Target, a Fis family transcriptional regulator from Burkholderiaceae (possibly one domain of it): MSQSAHSRKRRSPRYSRELLLPLPLAATRARSLKFHACLTTVRKGFGSTEHLVELASVMYVSWFLQRAGYGDLPLDEFHAAEQYMEIANRRGALENLWCLDEDGYPFFEHILRLHDRQLDTAPAYAIVQAEGDLRDFINGTAPSPLPPLTSAQAGGATRTP

Starting binder, a 74-residue minibinder: MIKTLAELIADAIAENGPLEARYDKPFGSFIALLANRSGEEAEEIIAEVFSTRPFPEEAREELRAARERERRRR

Folding the sequences together gives this model.
Amino acid sequence: MSQSAHSRKRRSPRYSRELLLPLPLAATRARSLKFHACLTTVRKGFGSTEHLVELASVMYVSWFLQRAGYGDLPLDEFHAAEQYMEIANRRGALENLWCLDEDGYPFFEHILRLHDRQLDTAPAYAIVQAEGDLRDFINGTAPSPLPPLTSAQAGGATRTP
Amino acid sequence: MIKTLAELIADAIAENGPLEARYDKPFGSFIALLANRSGEEAEEIIAEVFSTRPFPEEAREELRAARERERRRR
Repeated sequence: MSQSAHSRKRRSPRYSRELLLPLPLAATRARSLKFHACLTTVRKGFGSTEHLVELASVMYVSWFLQRAGYGDLPLDEFHAAEQYMEIANRRGALENLWCLDEDGYPFFEHILRLHDRQLDTAPAYAIVQAEGDLRDFINGTAPSPLPPLTSAQAGGATRTP
Repeated sequence: MIKTLAELIADAIAENGPLEARYDKPFGSFIALLANRSGEEAEEIIAEVFSTRPFPEEAREELRAARERERRRR
């Protein structure tokens, strides 16, 4: 009934407000700058493992945020981005050339624009949760956090003429 | 040996900290890219990348500092 045992030592109001509102504008601008600069650096031929890690990380965090209700990028765009990143990773490991195929860059541009909207509108707790979902993914055994593109059973197959 | 994307991300977090704290290295590479171009070329790249959001003043200060370091090496 009452608010008796008042444990006032916590800063409840700031904690609640910070969790329920989007990140401060300075933080969202810094993150946006980081990812857009990262993609451009890779596109201009100066990519490294660390750049690809940042792009792969934001690809998955953006997926987790969309799964939580923030955004509407088609699922096949996420799958395409992941496939291009897997190819880029293999190229980097084999040839020390850390870049996407040219057709892959638009998918990451779309993801970065989605993420900018997520940063502007998602409450801070959702972003923290999506970052936690990324940690859960990398600590697990699944090869990808993305759901399959289609579960409908195509029966059929008419692979043969 | 080719790591999966999950392993790459995990190794980077272990080495450099979580995603939300990884600000400086990709940004520093972008500043170095700009510092190695002429002022005209750098402004063209900035305009291409930041057509909808401003390039922050603190980033311009870092670019000026990087150019000063390059000039001293000569």

The site is mostly helical. It spans the target's R29 to Y60, including the loop residue F46, and takes in patches around N89, D116 and I138. All structures and binding outcomes here are computed, not measured. Substitutions always refer to the binder.

## Design 1

Q: What does L5E+L8E do to the starting binder?

A: Predicted binding is much weaker. Binder L5 lies against the target's M85, E86 and N89, and binder L8 against its T49 and V53. The variant has no reliable placement. Burying charges where leucines sat is probably costly, though the two effects cannot be separated.

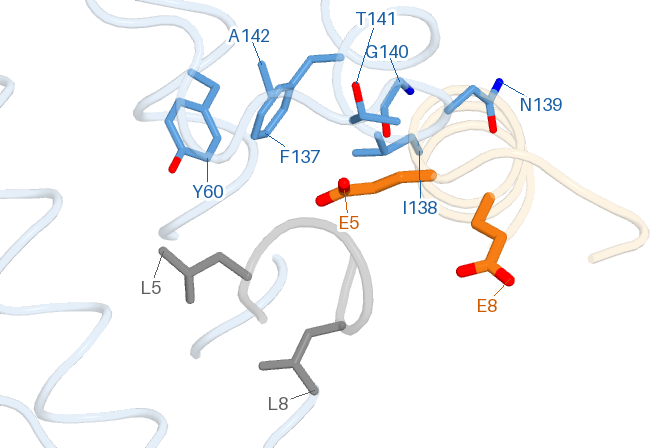
L5E+L8E is overlaid on the earlier pose near target Y60, F137 and I138, with old side chains gray, new ones orange and target residues blue. Each close-up shows one of several predicted models, with close polar atoms joined by dashes; a bond that most other predictions lack is treated as absent in the text.

## Design 2

Q: How does A59L, in the fourth helix, fare?

A: Predicted binding hardly changes. The alanine has no lasting target contact, and leucine only grazes target L33, while binder P56 loses its hold on that residue. The starting binder remains the best design so far.

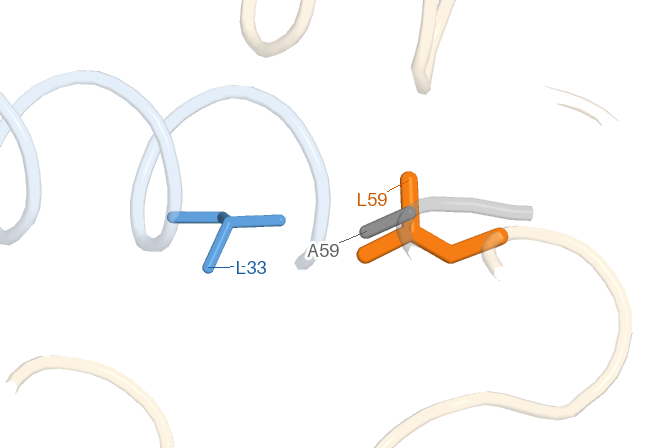
A59L is shown beside target L33.

## Design 3

Q: What follows from I45R, in the third helix?

A: It is expected to hurt binding. The isoleucine makes no consistent target contact and the variant's pose is uncertain, so contacts do not explain the result. Repulsion from target K44 nearby is one possibility.

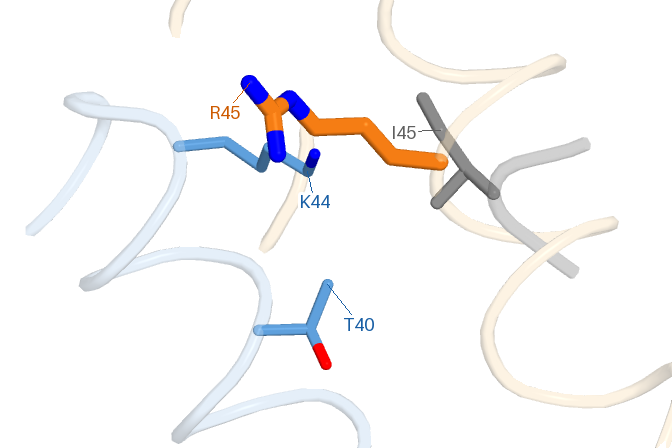
I45R is overlaid on the earlier pose near target T40 and K44.

## Design 4

Q: What is the effect of F27L+G28R?

A: The pair is computed to be roughly neutral. Leucine rests on target L33 as phenylalanine does, suggesting that this hydrophobic contact needs no ring. Neither glycine nor arginine at binder position 28 engages the target.

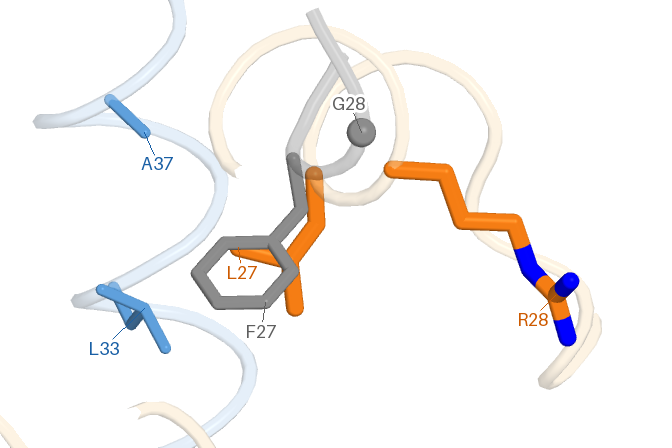
F27L+G28R is shown with target L33 and A37.

## Design 5

Q: Does R22Q+Y23P alter binding?

A: Little change is predicted. Glutamine gives up the arginine's salt bridge to target E54 and backbone hydrogen bond to target K34. Binder position 23 trades a glancing contact with target K34 for one with target R31. The lost polar contacts seem dispensable in this setting.

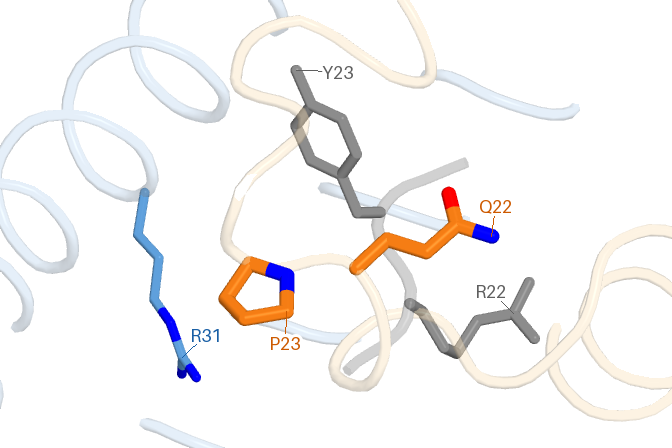
R22Q+Y23P is shown near target R31, with the old binder overlaid on the new pose.

## Design 6

Q: What happens with L33V?

A: It is predicted to impair binding. Binder L33 sits against F46 in the target's loop, and the valine variant cannot be placed with confidence. A shorter side chain, branched next to the backbone, may fit this spot less well.

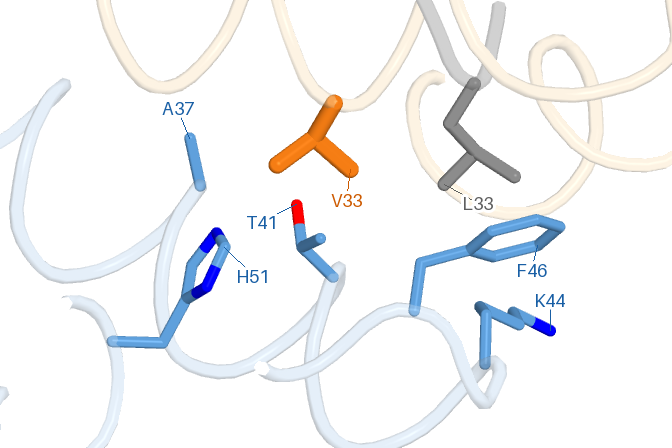
L33V is overlaid on the earlier pose near target T41, K44 and F46.

## Design 7

Q: How does L5T+L33I compare with the best design so far?

A: It is computed to be strongly unfavorable, and no dependable pose emerges. The leucines cover the target's M85, E86 and N89 patch and its F46, respectively. Threonine offers less nonpolar surface and isoleucine a different shape; either or both could be responsible.

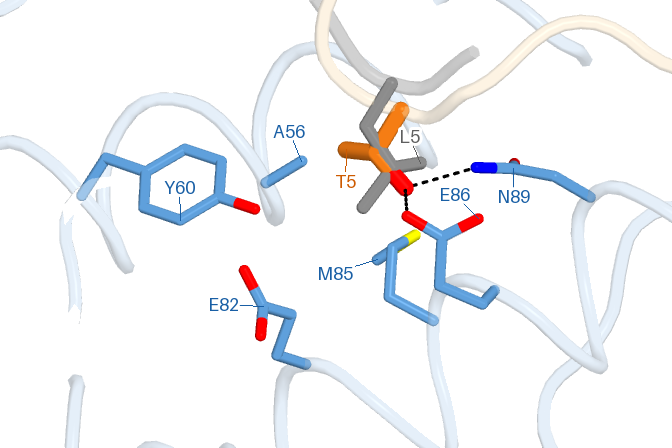
L5T is shown with target M85, E86 and N89.

## Design 8

Q: What comes of I2E+K25Y?

A: The pair is predicted to destabilize the complex, leaving its arrangement uncertain. Binder I2 nestles against target R90, A93 and L94, whereas binder K25 has no regular partner. Losing the isoleucine's nonpolar contact is a plausible cause, but it is not tested alone.

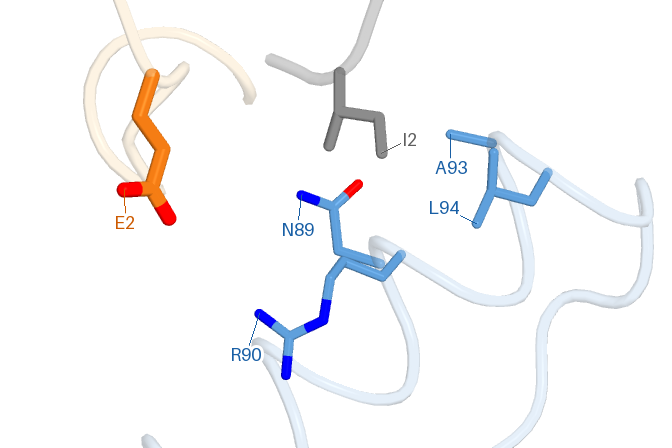
I2E is overlaid on the earlier pose near target R90, A93 and L94.

## Design 9

Q: Does A10R+P26A make a difference?

A: Predicted binding stays about level. Arginine keeps the alanine's contact with target I138 and adds a hydrogen bond to its backbone. Binder position 26, previously unengaged, brushes target H51 and E54, and binder D24 gains a salt bridge to target K34. These extra contacts bring no clear benefit.

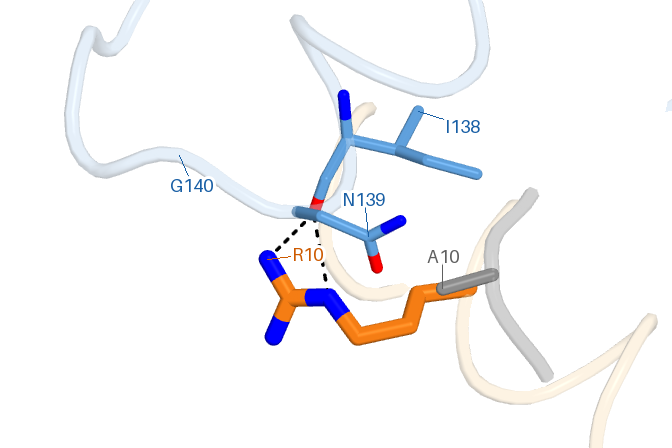
A10R is shown with target I138, N139 and G140.

## Design 10

Q: What does the charge reversal E20R do?

A: It is expected to make little difference. Binder E20 sits near the like-charged target E131, and arginine turns that encounter into a salt bridge. Binder R53 also gains a hydrogen bond to target S32. The charge pair may be worth little because water competes for it.

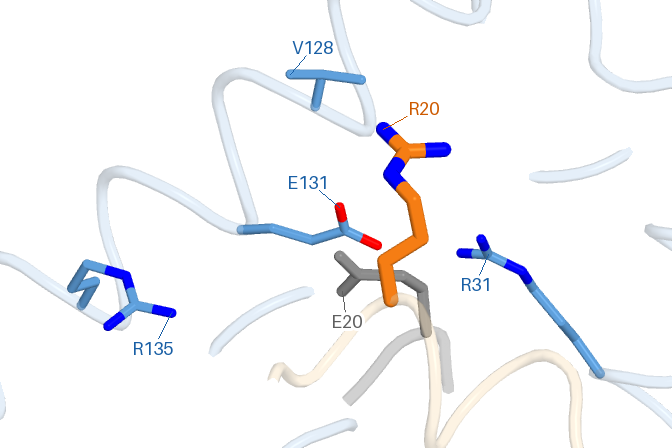
E20R is shown with target R31, E131 and R135.

## Design 11

Q: And E20K+F30Y?

A: The computed effect is negligible. Lysine removes the like-charge pairing with target E131 but finds no stable partner. Binder F30 rests on target A37, while tyrosine only skims target H51.

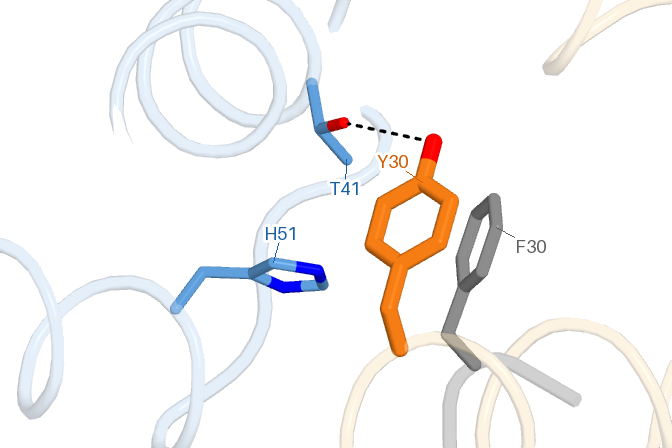
F30Y is shown near target T41 and H51, with the old binder overlaid on the new pose.

## Design 12

Q: Where does I9Q+P56Y leave the complex?

A: It is predicted to destabilize the complex greatly, with no trustworthy pose. Binder I9 fits among target A56, Y60 and I138, and binder P56 touches target L33. A polar amide probably suits that hydrophobic pocket poorly, though the bulky tyrosine may contribute.

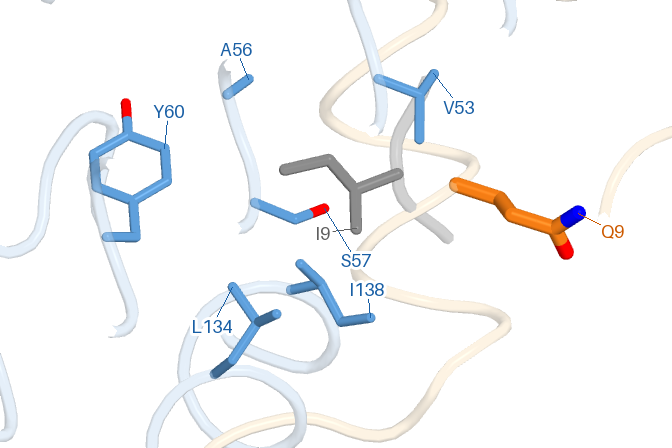
I9Q is overlaid on the earlier pose among target A56, Y60, L134 and I138.

## Design 13

Q: What results from E20I+F30S?

A: Predicted binding is much the same. Isoleucine lies against target R31 and E131, with a backbone hydrogen bond to the latter. Serine replaces the phenylalanine's contact on target A37 with several faint ones, and binder A12 leaves target V53. Binder positions 20 and 30 appear tolerant, and the starting binder is still the best design so far.

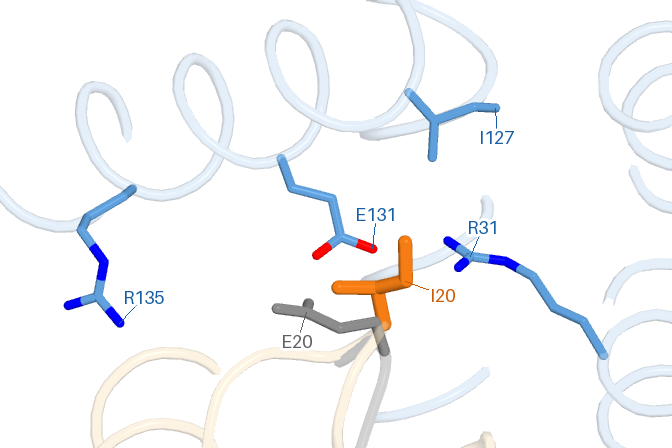
E20I is shown with target R31, I127 and E131.

## Design 14

Q: How does Y23L+T52Q fare?

A: Predicted binding is much stronger, making this the best design so far. Where tyrosine only grazes target K34, leucine settles against target K34, F35 and E54. Binder E20 gains a salt bridge to target R31, while binder A12 loses target V53. Neither residue at binder position 52 makes a lasting contact. Leucine's closer fit is a plausible explanation, but neither substitution is tested alone.

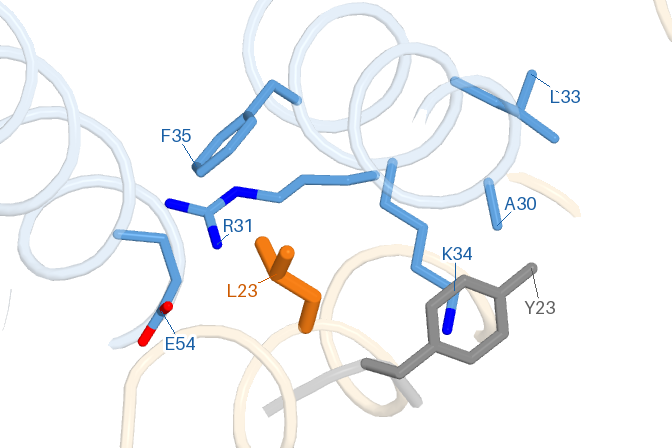
Y23L is shown with target K34, F35 and E54.

## Design 15

Q: What does P26M do on top of Y23L+T52Q?

A: It is predicted to improve binding greatly and is carried forward. In this background the proline already touches target C38 and H51; methionine keeps both and also reaches target E54. Binder Q52 gains a hydrogen bond to target H36, while binder L19 loses target F35 and S57. Since P26A in the earlier pair changes little, the gain may owe more to methionine's long, flexible side chain than to removing proline.

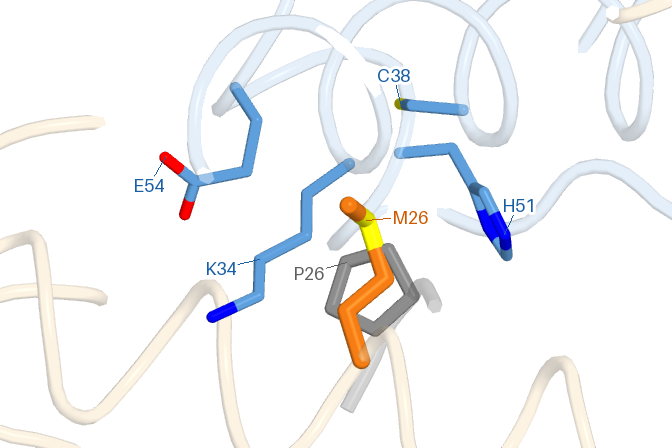
P26M is shown with target C38, H51 and E54.

## Design 16

Q: What happens when R22N+L33I is added?

A: The pair is expected to hurt binding badly and is dropped. Asparagine still touches target E54 but loses the arginine's salt bridge. Isoleucine keeps target F46 and adds target T41, while binder M26 loses target C38 and binder I9 loses target L134. The earlier tolerance of R22Q and the setback with L33V cast suspicion on L33I, although the salt bridge may matter more in this background.

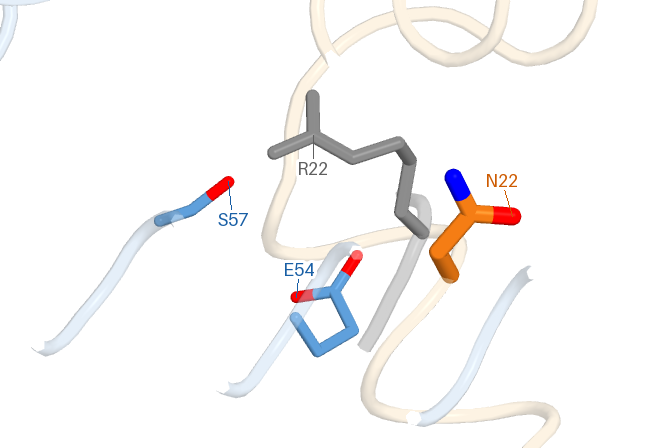
R22N is shown with target E54 and S57.

## Design 17

Q: What is the effect of T4S+E48D on the best design so far?

A: It is computed to be favorable and is kept. Serine brushes target N89 just as threonine does. Binder E48 rests on target T40; the shorter aspartate also hydrogen-bonds to it, touches target K44 and forms a salt bridge with target R43. Binder L19 regains target F35. A carboxylate suits this basic patch, which may explain the gain, though E48D is not tested alone.

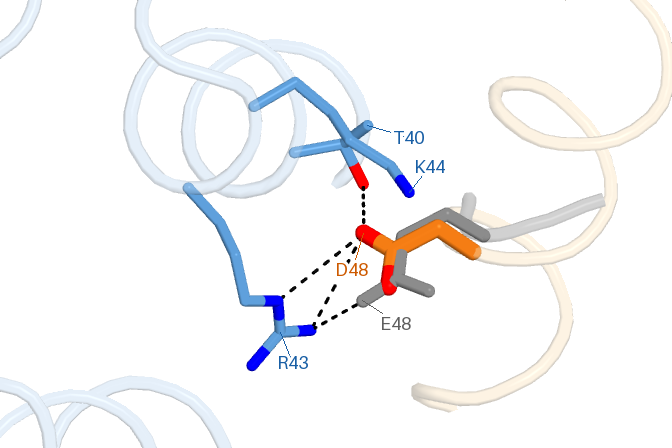
E48D is shown with target T40, R43 and K44.

## What the target wants

The best design overall carries T4S+Y23L+P26M+E48D+T52Q, and its predicted binding is much stronger than that of the starting binder.

Final binder: MIKSLAELIADAIAENGPLEARLDKMFGSFIALLANRSGEEAEEIIADVFSQRPFPEEAREELRAARERERRRR

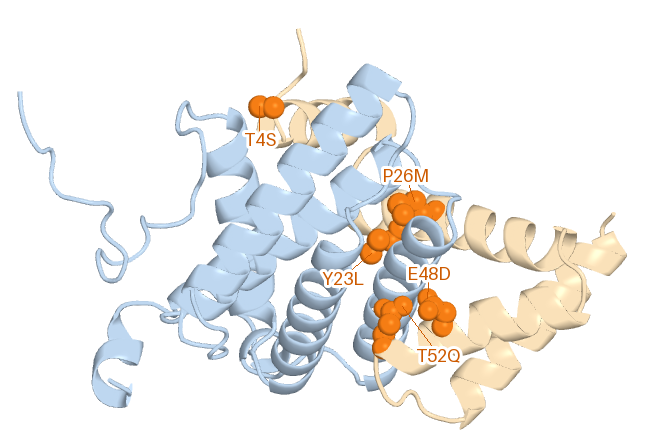
The final complex is shown with the target pale blue, the binder pale orange and side chains that differ from the start as orange spheres.

The predictions favor keeping hydrophobic anchors: binder I2 against target A93 and L94, binder L5 against target M85, binder I9 among target A56, Y60, L134 and I138, and binder L33 against target F46. They also favor leucine at binder position 23, beside target K34 and F35, and methionine at 26, across target C38, H51 and E54. Polar groups suit the patch from target H36 to K44, where binder Q52 hydrogen-bonds to target H36 and T40 and binder D48 pairs with target R43. Of these new residues, only M26 is tested on its own.

The predictions argue against polar or charged replacements at binder positions 2, 5, 8 and 9, although that evidence comes from paired substitutions. They also disfavor valine, and probably isoleucine, at binder position 33, and arginine at 45. In the starting background, the changes tried at binder positions 10, 20, 27, 28, 30 and 59 have little predicted effect, even when they add a salt bridge or hydrogen bond.